A lysine, with its long hydrocarbon stem and charged tip, sits on a helix of acylphosphatase from Tindallia, beside a loop and a strand that carries acidic side chains. This patch is the site addressed here by a nanobody (VHH) of 121 residues. All structures and outcomes come from a prediction model, and real binding may differ.

Target sequence: MPALHMIVRGTVQGVAFRYSTRERALDLNLEGWVRNRKDGSVEIFVQGDKEQVNLMKSWVKTGPSQAVIEDLTVSPQKRDESIHGFIVRATC

Starting nanobody: QVQLVESGGGLVQAGGSLRLSCAASGFTSSIYSMAWYRQAPGKEREWVAAIRVDDGYTRYADSVKGRFTISRDNAKNTVYLQMNSLKPEDTAVYYCNVLADVTEYRSRSYWGQGTQVTVSA

Co-folded model of the target and the binder:
Amino acid sequence: MPALHMIVRGTVQGVAFRYSTRERALDLNLEGWVRNRKDGSVEIFVQGDKEQVNLMKSWVKTGPSQAVIEDLTVSPQKRDESIHGFIVRATC
Amino acid sequence: QVQLVESGGGLVQAGGSLRLSCAASGFTSSIYSMAWYRQAPGKEREWVAAIRVDDGYTRYADSVKGRFTISRDNAKNTVYLQMNSLKPEDTAVYYCNVLADVTEYRSRSYWGQGTQVTVSA
């Protein structure tokens, strides 16, 4: 099952991006995490069914209504078998 | 040279209609979506509507649902916003946005300079 690492830049912090990401990921039965970065970006790791992972990537390109997406970088990753559920992680 | 040129803004009375256009040119990469945003004085920019290029799927903010329609002309790379039943709270600068897939691993937004819409009571 595929995994993606994503960095989202723009007006993406303080607009409920992390919590919307978690809600969407849970609706899609995806595992992973989301966190704010100190540089102002949002970082996402997501893994699961190929179709649902692609739907998550597409959702991130839009985001919640108050978000303004200016840049998205996607990196394929190996599945991390230690990750279960989908959580909001601490800012780093 | 990527260019996004908005037009069609102006002054209209409440209950009236306007049609905004945004012509996109100079893109060498695949356009993923085209969208409209707006910003009223003293407020943050907010999303209004979007259309996905590959299948034409449209989405709207709740505040405009049923009144605004986004559409696209594939041949001209032009997106439109038909705004009906306009209200004073729709007064804002409207911005065209394009999200382009510049590589299979990178997407980037491009913005127009905006067009003013003013709705008088």
């Amino acid at each position: 099952m595929p995994a993606l690492h994503m960095i989202v830049r723009g007006t993406v912090q303080g607009v409920a991006f992390r919590y919307s990401t978690r809600e969407r990921a849970l609706d899609l039965n995806l595992e992973g995490w989301v966190r704010n970065r100190k540089d102002g970006s949002v970082e996402i790791f997501v893994q699961g069914d190929k179709e649902q992972v692609n739907l998550m990537k597409s959702w991130v390109k839009t985001g919640p209504s108050q978000a303004v997406i200016e840049d998205l970088t996607v990196s394929p990753q190996k599945r991390d078998e230690s990750i279960h559920g989908f959580i909001v992680r601490a800012t780093c | 040279q990527v260019q996004l040129v908005e037009s069609g803004g102006g002054l209209v009375q409440a209950g009236g209609s306007l049609r905004l256009s945004c012509a996109a040119s100079g893109f060498t990469s695949s356009i993923y979506s085209m969208a409209w945003y707006r910003q009223a004085p003293g407020k943050e920019r907010e999303w209004v509507a979007a259309i996905r290029v590959d299948d034409g799927y449209t989405r709207y903010a709740d505040s405009v649902k049923g009144r605004f329609t986004i559409s696209r002309d594939n041949a001209k790379n032009t997106v439109y916003l038909q705004m009906n039943s306009l209200k004073p709270e729709d007064t804002a600068v409207y911005y065209c946005n394009v999200l382009a897939d510049v590589t299979e691993y990178r997407s980037r937004s491009y913005w127009g300079q905006g067009t003013q819409v003013t709705v008088s009571a």

Numbering runs sequentially along each chain and follows no antibody scheme. The lysine is target K61, met at the outset by binder Y32 of CDR1 and by L99 and D101 of CDR3. Binder Y105, S107 and S109 form backbone hydrogen bonds with V74, L72 and E70 of the target strand, while framework residues Y37 and W111 rest against target V68. Each design adds one mutation to the running best, which is initially the starting nanobody.

## Design 1: S109->K

The CDR3 mutation S109->K is strongly disfavored by the calculation and is dropped. The serine lies against target E70, pairs with its backbone and hydrogen bonds to the backbone of I69. With lysine, the model cannot place the nanobody reliably. A positive charge near a glutamate looks attractive, but a long side chain may not fit where the backbones approach so closely.

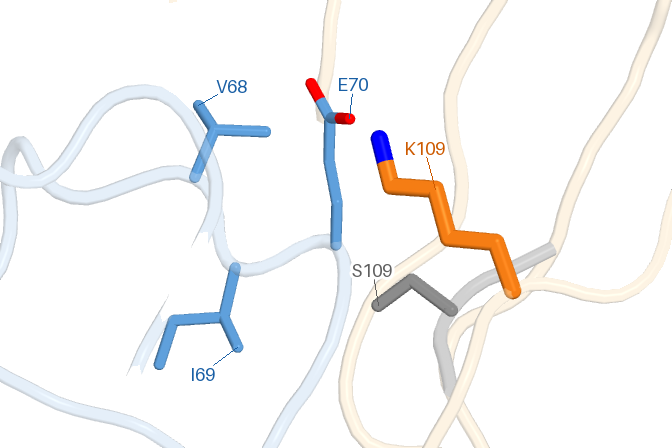
Binder S109->K near target V68, I69 and E70, with the old side chain gray, the new one orange and target residues blue. Only one of the repeated predictions is pictured each time, with dashes for its possible hydrogen bonds; the discussion ignores those that don't recur across predictions.

## Design 2: R59->N

With R59->N in CDR2, the design is superior by the score and becomes the running best. The arginine only grazes target T62, and the asparagine makes no consistent contact with the target, so the contacts do not explain the gain. Removing a long, charged side chain that has no good partner may be helpful in itself.

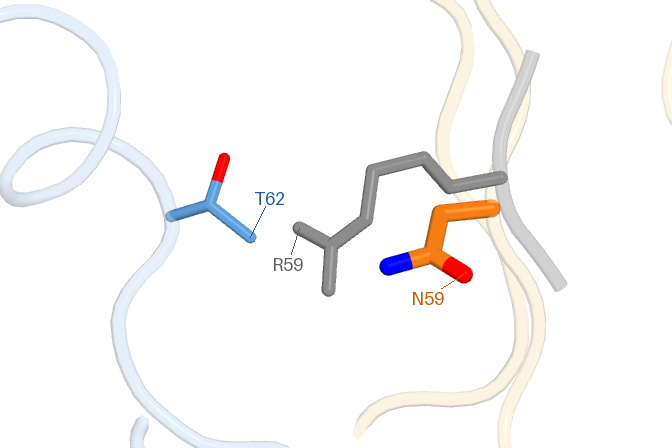
Binder R59->N beside target T62.

## Design 3: Y32->N

Y32->N in CDR1 proves far inferior by the score, and tyrosine stays. Both residues lie against target K61, but the small amide presumably covers the lysine's stem less well than an aromatic ring does. Elsewhere, binder W111 loses a hydrogen bond that it makes to target E70 in the running best.

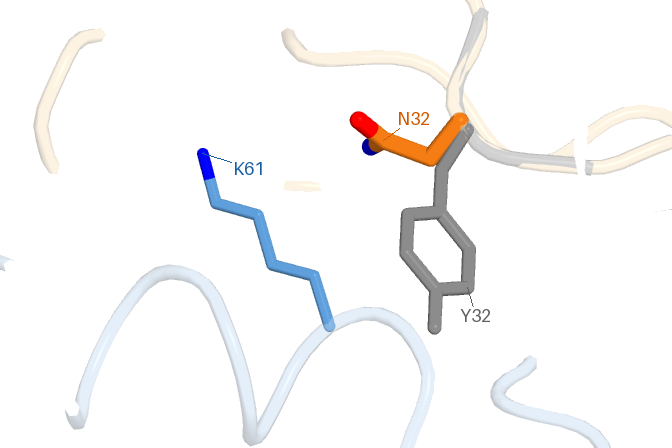
Binder Y32->N at target K61, with the old binder overlaid on the new pose.

## Design 4: L99->F

The calculation strongly favors L99->F in CDR3, which joins N59 in the running best. Leucine touches only target K61, whereas phenylalanine also reaches I69, E70 and D71. Its broad ring appears to fill the space between helix and strand, where even charged residues offer nonpolar stems to lean on.

The nanobody also settles into a new position. Binder Y32 gains a hydrogen bond to target K61, and binder Y37 leaves V68 to lie against E70 and hydrogen bond with it. Binder W47 and R106 give up their close packing with target S65 and D71, respectively. The gain may belong to this whole rearrangement as much as to the ring.

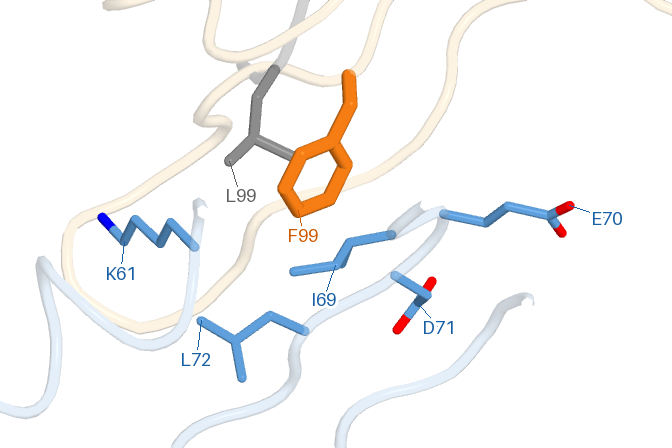
Binder L99->F among target K61, I69, E70, D71 and L72.

## Design 5: N59->D

N59->D is inferior by a wide margin in the score and is not kept. In the current running best, binder N59 hydrogen bonds to target Q66, while aspartate merely skims S65 and Q66. The two side chains have nearly the same shape, so the likely cause is chemical: aspartate lacks the amide's hydrogen bond donor and brings a charge with no partner.

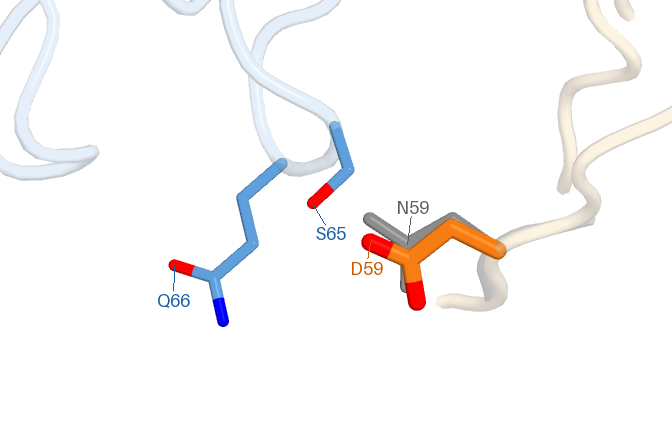
Binder N59->D beside target S65 and Q66.

## Design 6: Y32->S

The design carrying Y32->S is disfavored by the calculation and set aside. Tyrosine now both lies along target K61 and hydrogen bonds to it, but serine scarcely reaches the lysine. A hydroxyl seems insufficient without the ring that holds it out. Binder A50 also loses its contact with target V68.

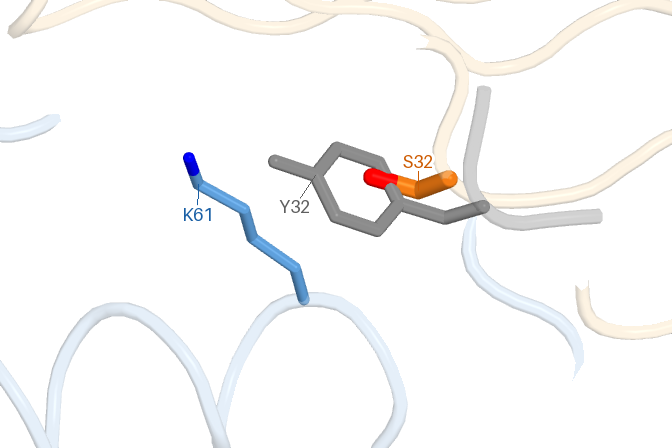
Binder Y32->S at target K61.

## Design 7: Y32->H

By the score, Y32->H is far inferior, so tyrosine again remains. Histidine keeps a ring against target K61 but loses the hydrogen bond. Tyrosine's combination of length, flat surface and polar tip probably matters more than aromatic character alone. The contacts do not show why histidine costs more than serine.

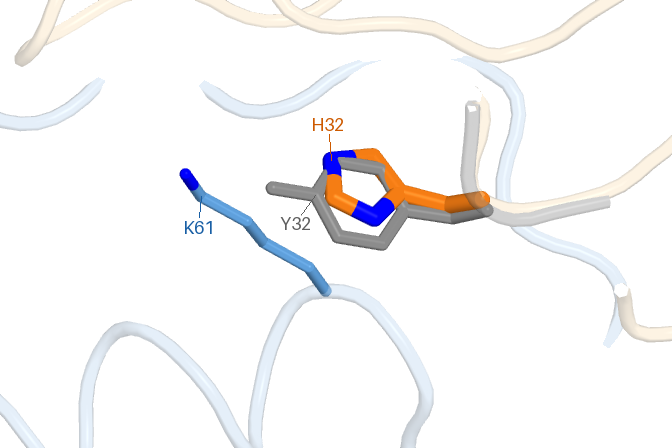
Binder Y32->H at target K61.

## Design 8: D54->H

D54->H in CDR2 leaves the score essentially level, and the running best keeps aspartate. Histidine rests against target T62, which aspartate only brushes. Binder N59 also gains contact with target Q66 and a hydrogen bond to the backbone of S65. Additional contacts evidently need not bring a better predicted complex.

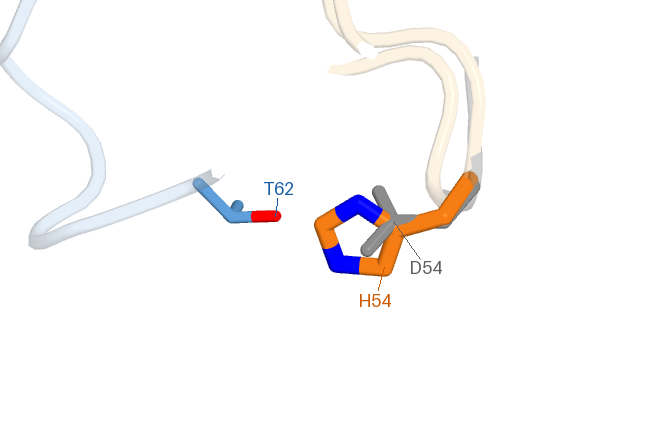
Binder D54->H beside target T62.

## Design 9: F99->G

F99->G is heavily disfavored by the calculation and is discarded. Glycine retains none of the ring's contacts with target K61, I69, E70 and D71. The nanobody moves, and the hydrogen bonds from binder Y32 to K61 and from binder Y37 to E70 break. Some contacts of the starting design return, including binder W111 against target V68, but do not compensate. The ring thus appears to support the surrounding interface.

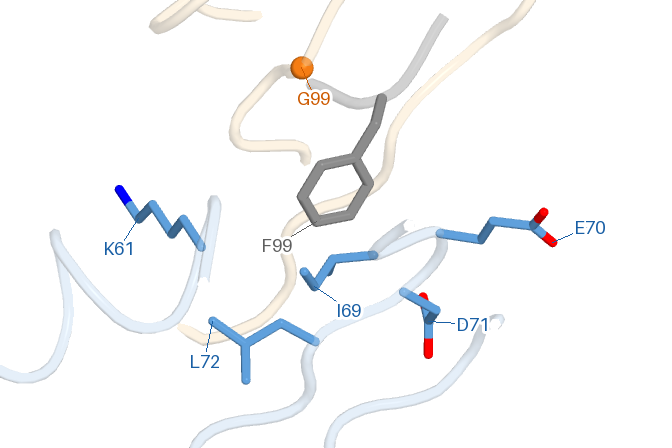
Binder F99->G among target K61, I69, E70, D71 and L72.

## Design 10: R52->L

Introducing R52->L in CDR2 gives a design that is inferior by the score and goes no further. Leucine lies against target T62 just as arginine does, and binder N59 gains a hydrogen bond to the backbone of S65, but binder A50 loses target V68. Arginine's length or polar end may suit this helix and the adjoining loop better than a purely nonpolar group.

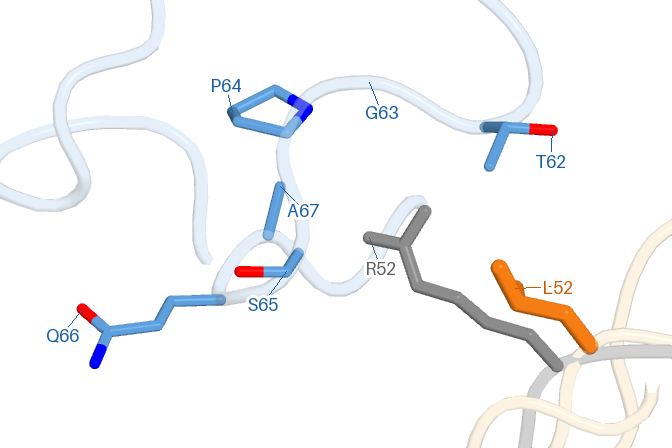
Binder R52->L near target T62 and the loop from G63 to A67.

## Design 11: A50->S

The calculation disfavors A50->S in CDR2, and alanine is retained. Its methyl group meets target V68, whereas serine holds no lasting contact; a hydroxyl is plausibly a poor match for valine's hydrocarbon surface. The nanobody repositions, with binder Y37 moving from target E70 back to V68 and binder Y32 losing its hydrogen bond to K61. A new salt bridge from binder R108 to target D71 does not offset these changes.

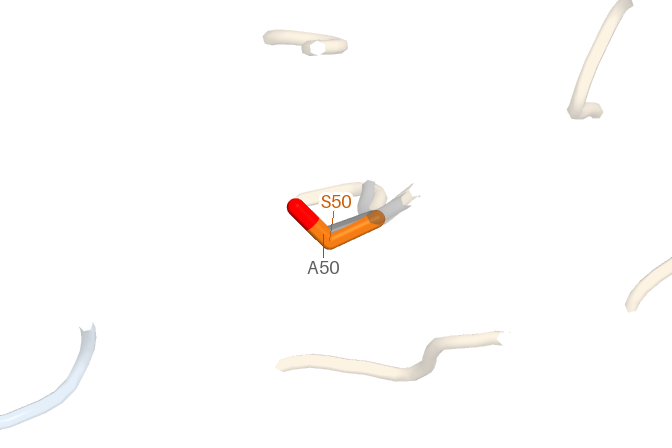
Binder A50->S, with the old binder overlaid on the new pose and no target residue close enough to be drawn.

## Design 12: F99->S

F99->S yields a design far inferior by the score, leaving phenylalanine in place. Like glycine, serine fails to engage the target, and the nanobody slips into an arrangement lacking the hydrogen bonds of binder Y32 and Y37. Binder W47 regains target S65 and binder R108 pairs with target D71, without rescuing the result. Glycine, serine and leucine together suggest that this position needs enough bulk to span helix and strand.

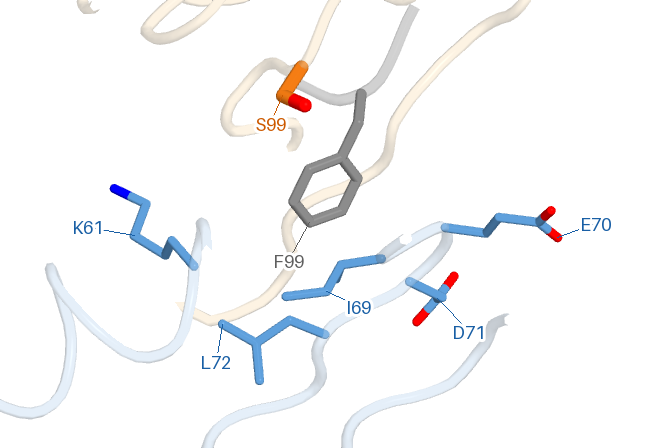
Binder F99->S among target K61, I69, E70, D71 and L72.

## Design 13: R52->V

R52->V is strongly disfavored by the calculation and is not adopted. Valine still touches target T62 and, as with leucine, binder N59 gains a bond to the S65 backbone while binder A50 loses target V68. These contacts cannot account for the larger penalty, though valine's shorter reach is a possible cause.

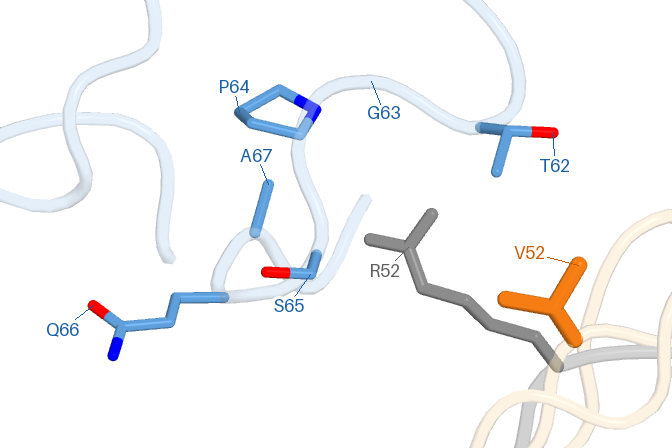
Binder R52->V near target T62 and the loop from G63 to A67.

## Design 14: R52->G

With R52->G, the design is again far inferior by the score, and arginine stays. Glycine gives up the contact with target T62 altogether and may also loosen CDR2. The series suggests that length matters here, since leucine costs less than either valine or glycine and none equals arginine.

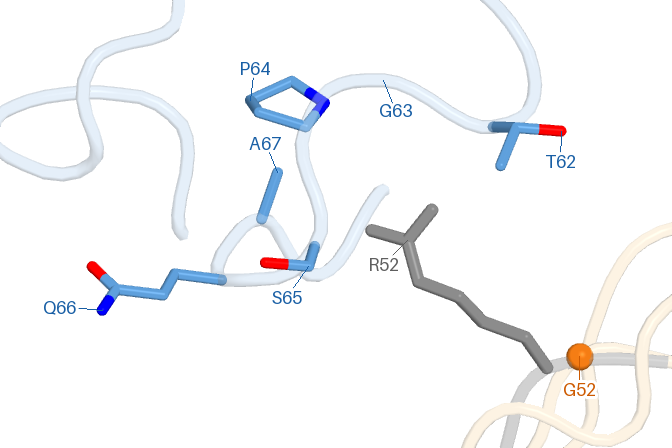
Binder R52->G near target T62 and the loop from G63 to A67.

## Design 15: N59->Q

The calculation weighs heavily against N59->Q, so asparagine is kept. Glutamine offers the same amide on a side chain one carbon longer, yet it misses target Q66 and only grazes T62. Binder Y32 and Y37 lose their hydrogen bonds to target K61 and E70, while Y37, W47 and R106 resume their starting contacts. The amide apparently has to be presented at the proper distance.

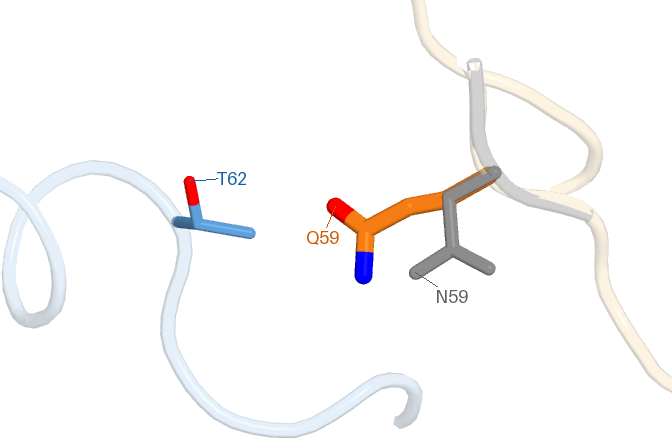
Binder N59->Q near target T62, with the old binder overlaid on the new pose.

## Design 16: N59->G

N59->G is inferior by the score and is left behind. The hydrogen bond to target Q66 disappears with the side chain, and binder A50 loses its hold on target V68. The penalty is smaller than for aspartate or glutamine, which suggests that a mismatched side chain here costs more than an absent one.

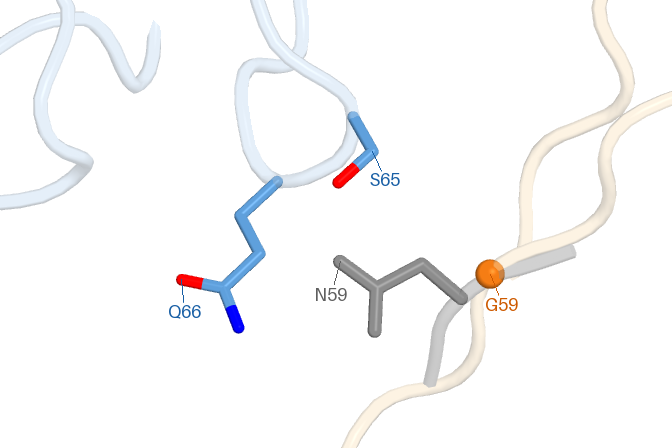
Binder N59->G beside target S65 and Q66.

## Design 17: R108->I

The CDR3 mutation R108->I is sharply disfavored by the calculation, and the running best stands. Arginine and isoleucine both make only glancing contact with target E70 and D71, so direct contacts explain little. The nanobody nevertheless shifts, losing the hydrogen bonds of binder Y32 and Y37 as Y37 returns to target V68. Arginine's charge may complement the acidic strand from a distance, or isoleucine may alter the shape of CDR3.

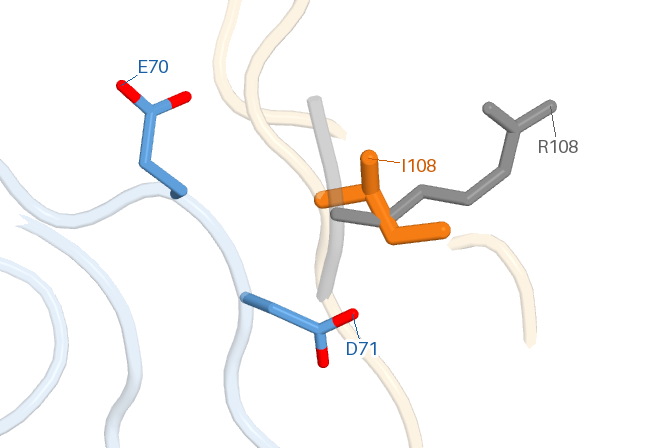
Binder R108->I near target E70 and D71.

## The final design

The best overall is design 4, which carries R59->N and L99->F. It is far superior to the starting nanobody by the score, and its interface is predicted with confidence.

Final sequence: QVQLVESGGGLVQAGGSLRLSCAASGFTSSIYSMAWYRQAPGKEREWVAAIRVDDGYTNYADSVKGRFTISRDNAKNTVYLQMNSLKPEDTAVYYCNVFADVTEYRSRSYWGQGTQVTVSA

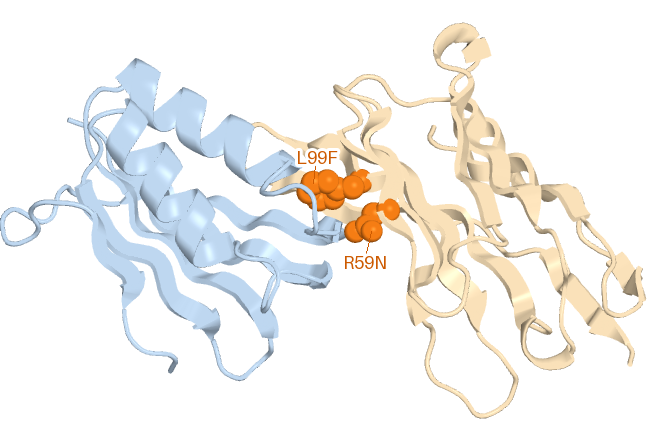
The final complex, with the target pale blue, the binder pale orange and the side chains that differ from the start shown as orange spheres.

## What this target wants from a binder

The predictions favor a binder that surrounds target K61 and reaches across to the neighboring strand. A large aromatic side chain at binder position 99 spans that gap, tyrosine at 32 covers the lysine and hydrogen bonds to it, and D101 supplies the opposite charge. Along the strand, binder Y105, S107 and S109 pair with the target backbone, Y37 hydrogen bonds to target E70, and R106 forms a salt bridge with D71. Binder E104 adds a salt bridge to target K57. Of these supporting positions only 109 is varied, and there serine is strongly favored over lysine.

In CDR2, the calculation prefers a small nonpolar residue at 50 against target V68, a long arginine at 52 against T62, and a short neutral amide at 59 for Q66, which binder Y57 also engages. Position 54 accepts aspartate or histidine about equally.

The changes to avoid, according to the predictions, are smaller residues at 32, 52 or 99, a hydroxyl at 50, a charged or longer side chain at 59 or none at all, lysine at 109, and isoleucine in place of the lightly engaged arginine at 108.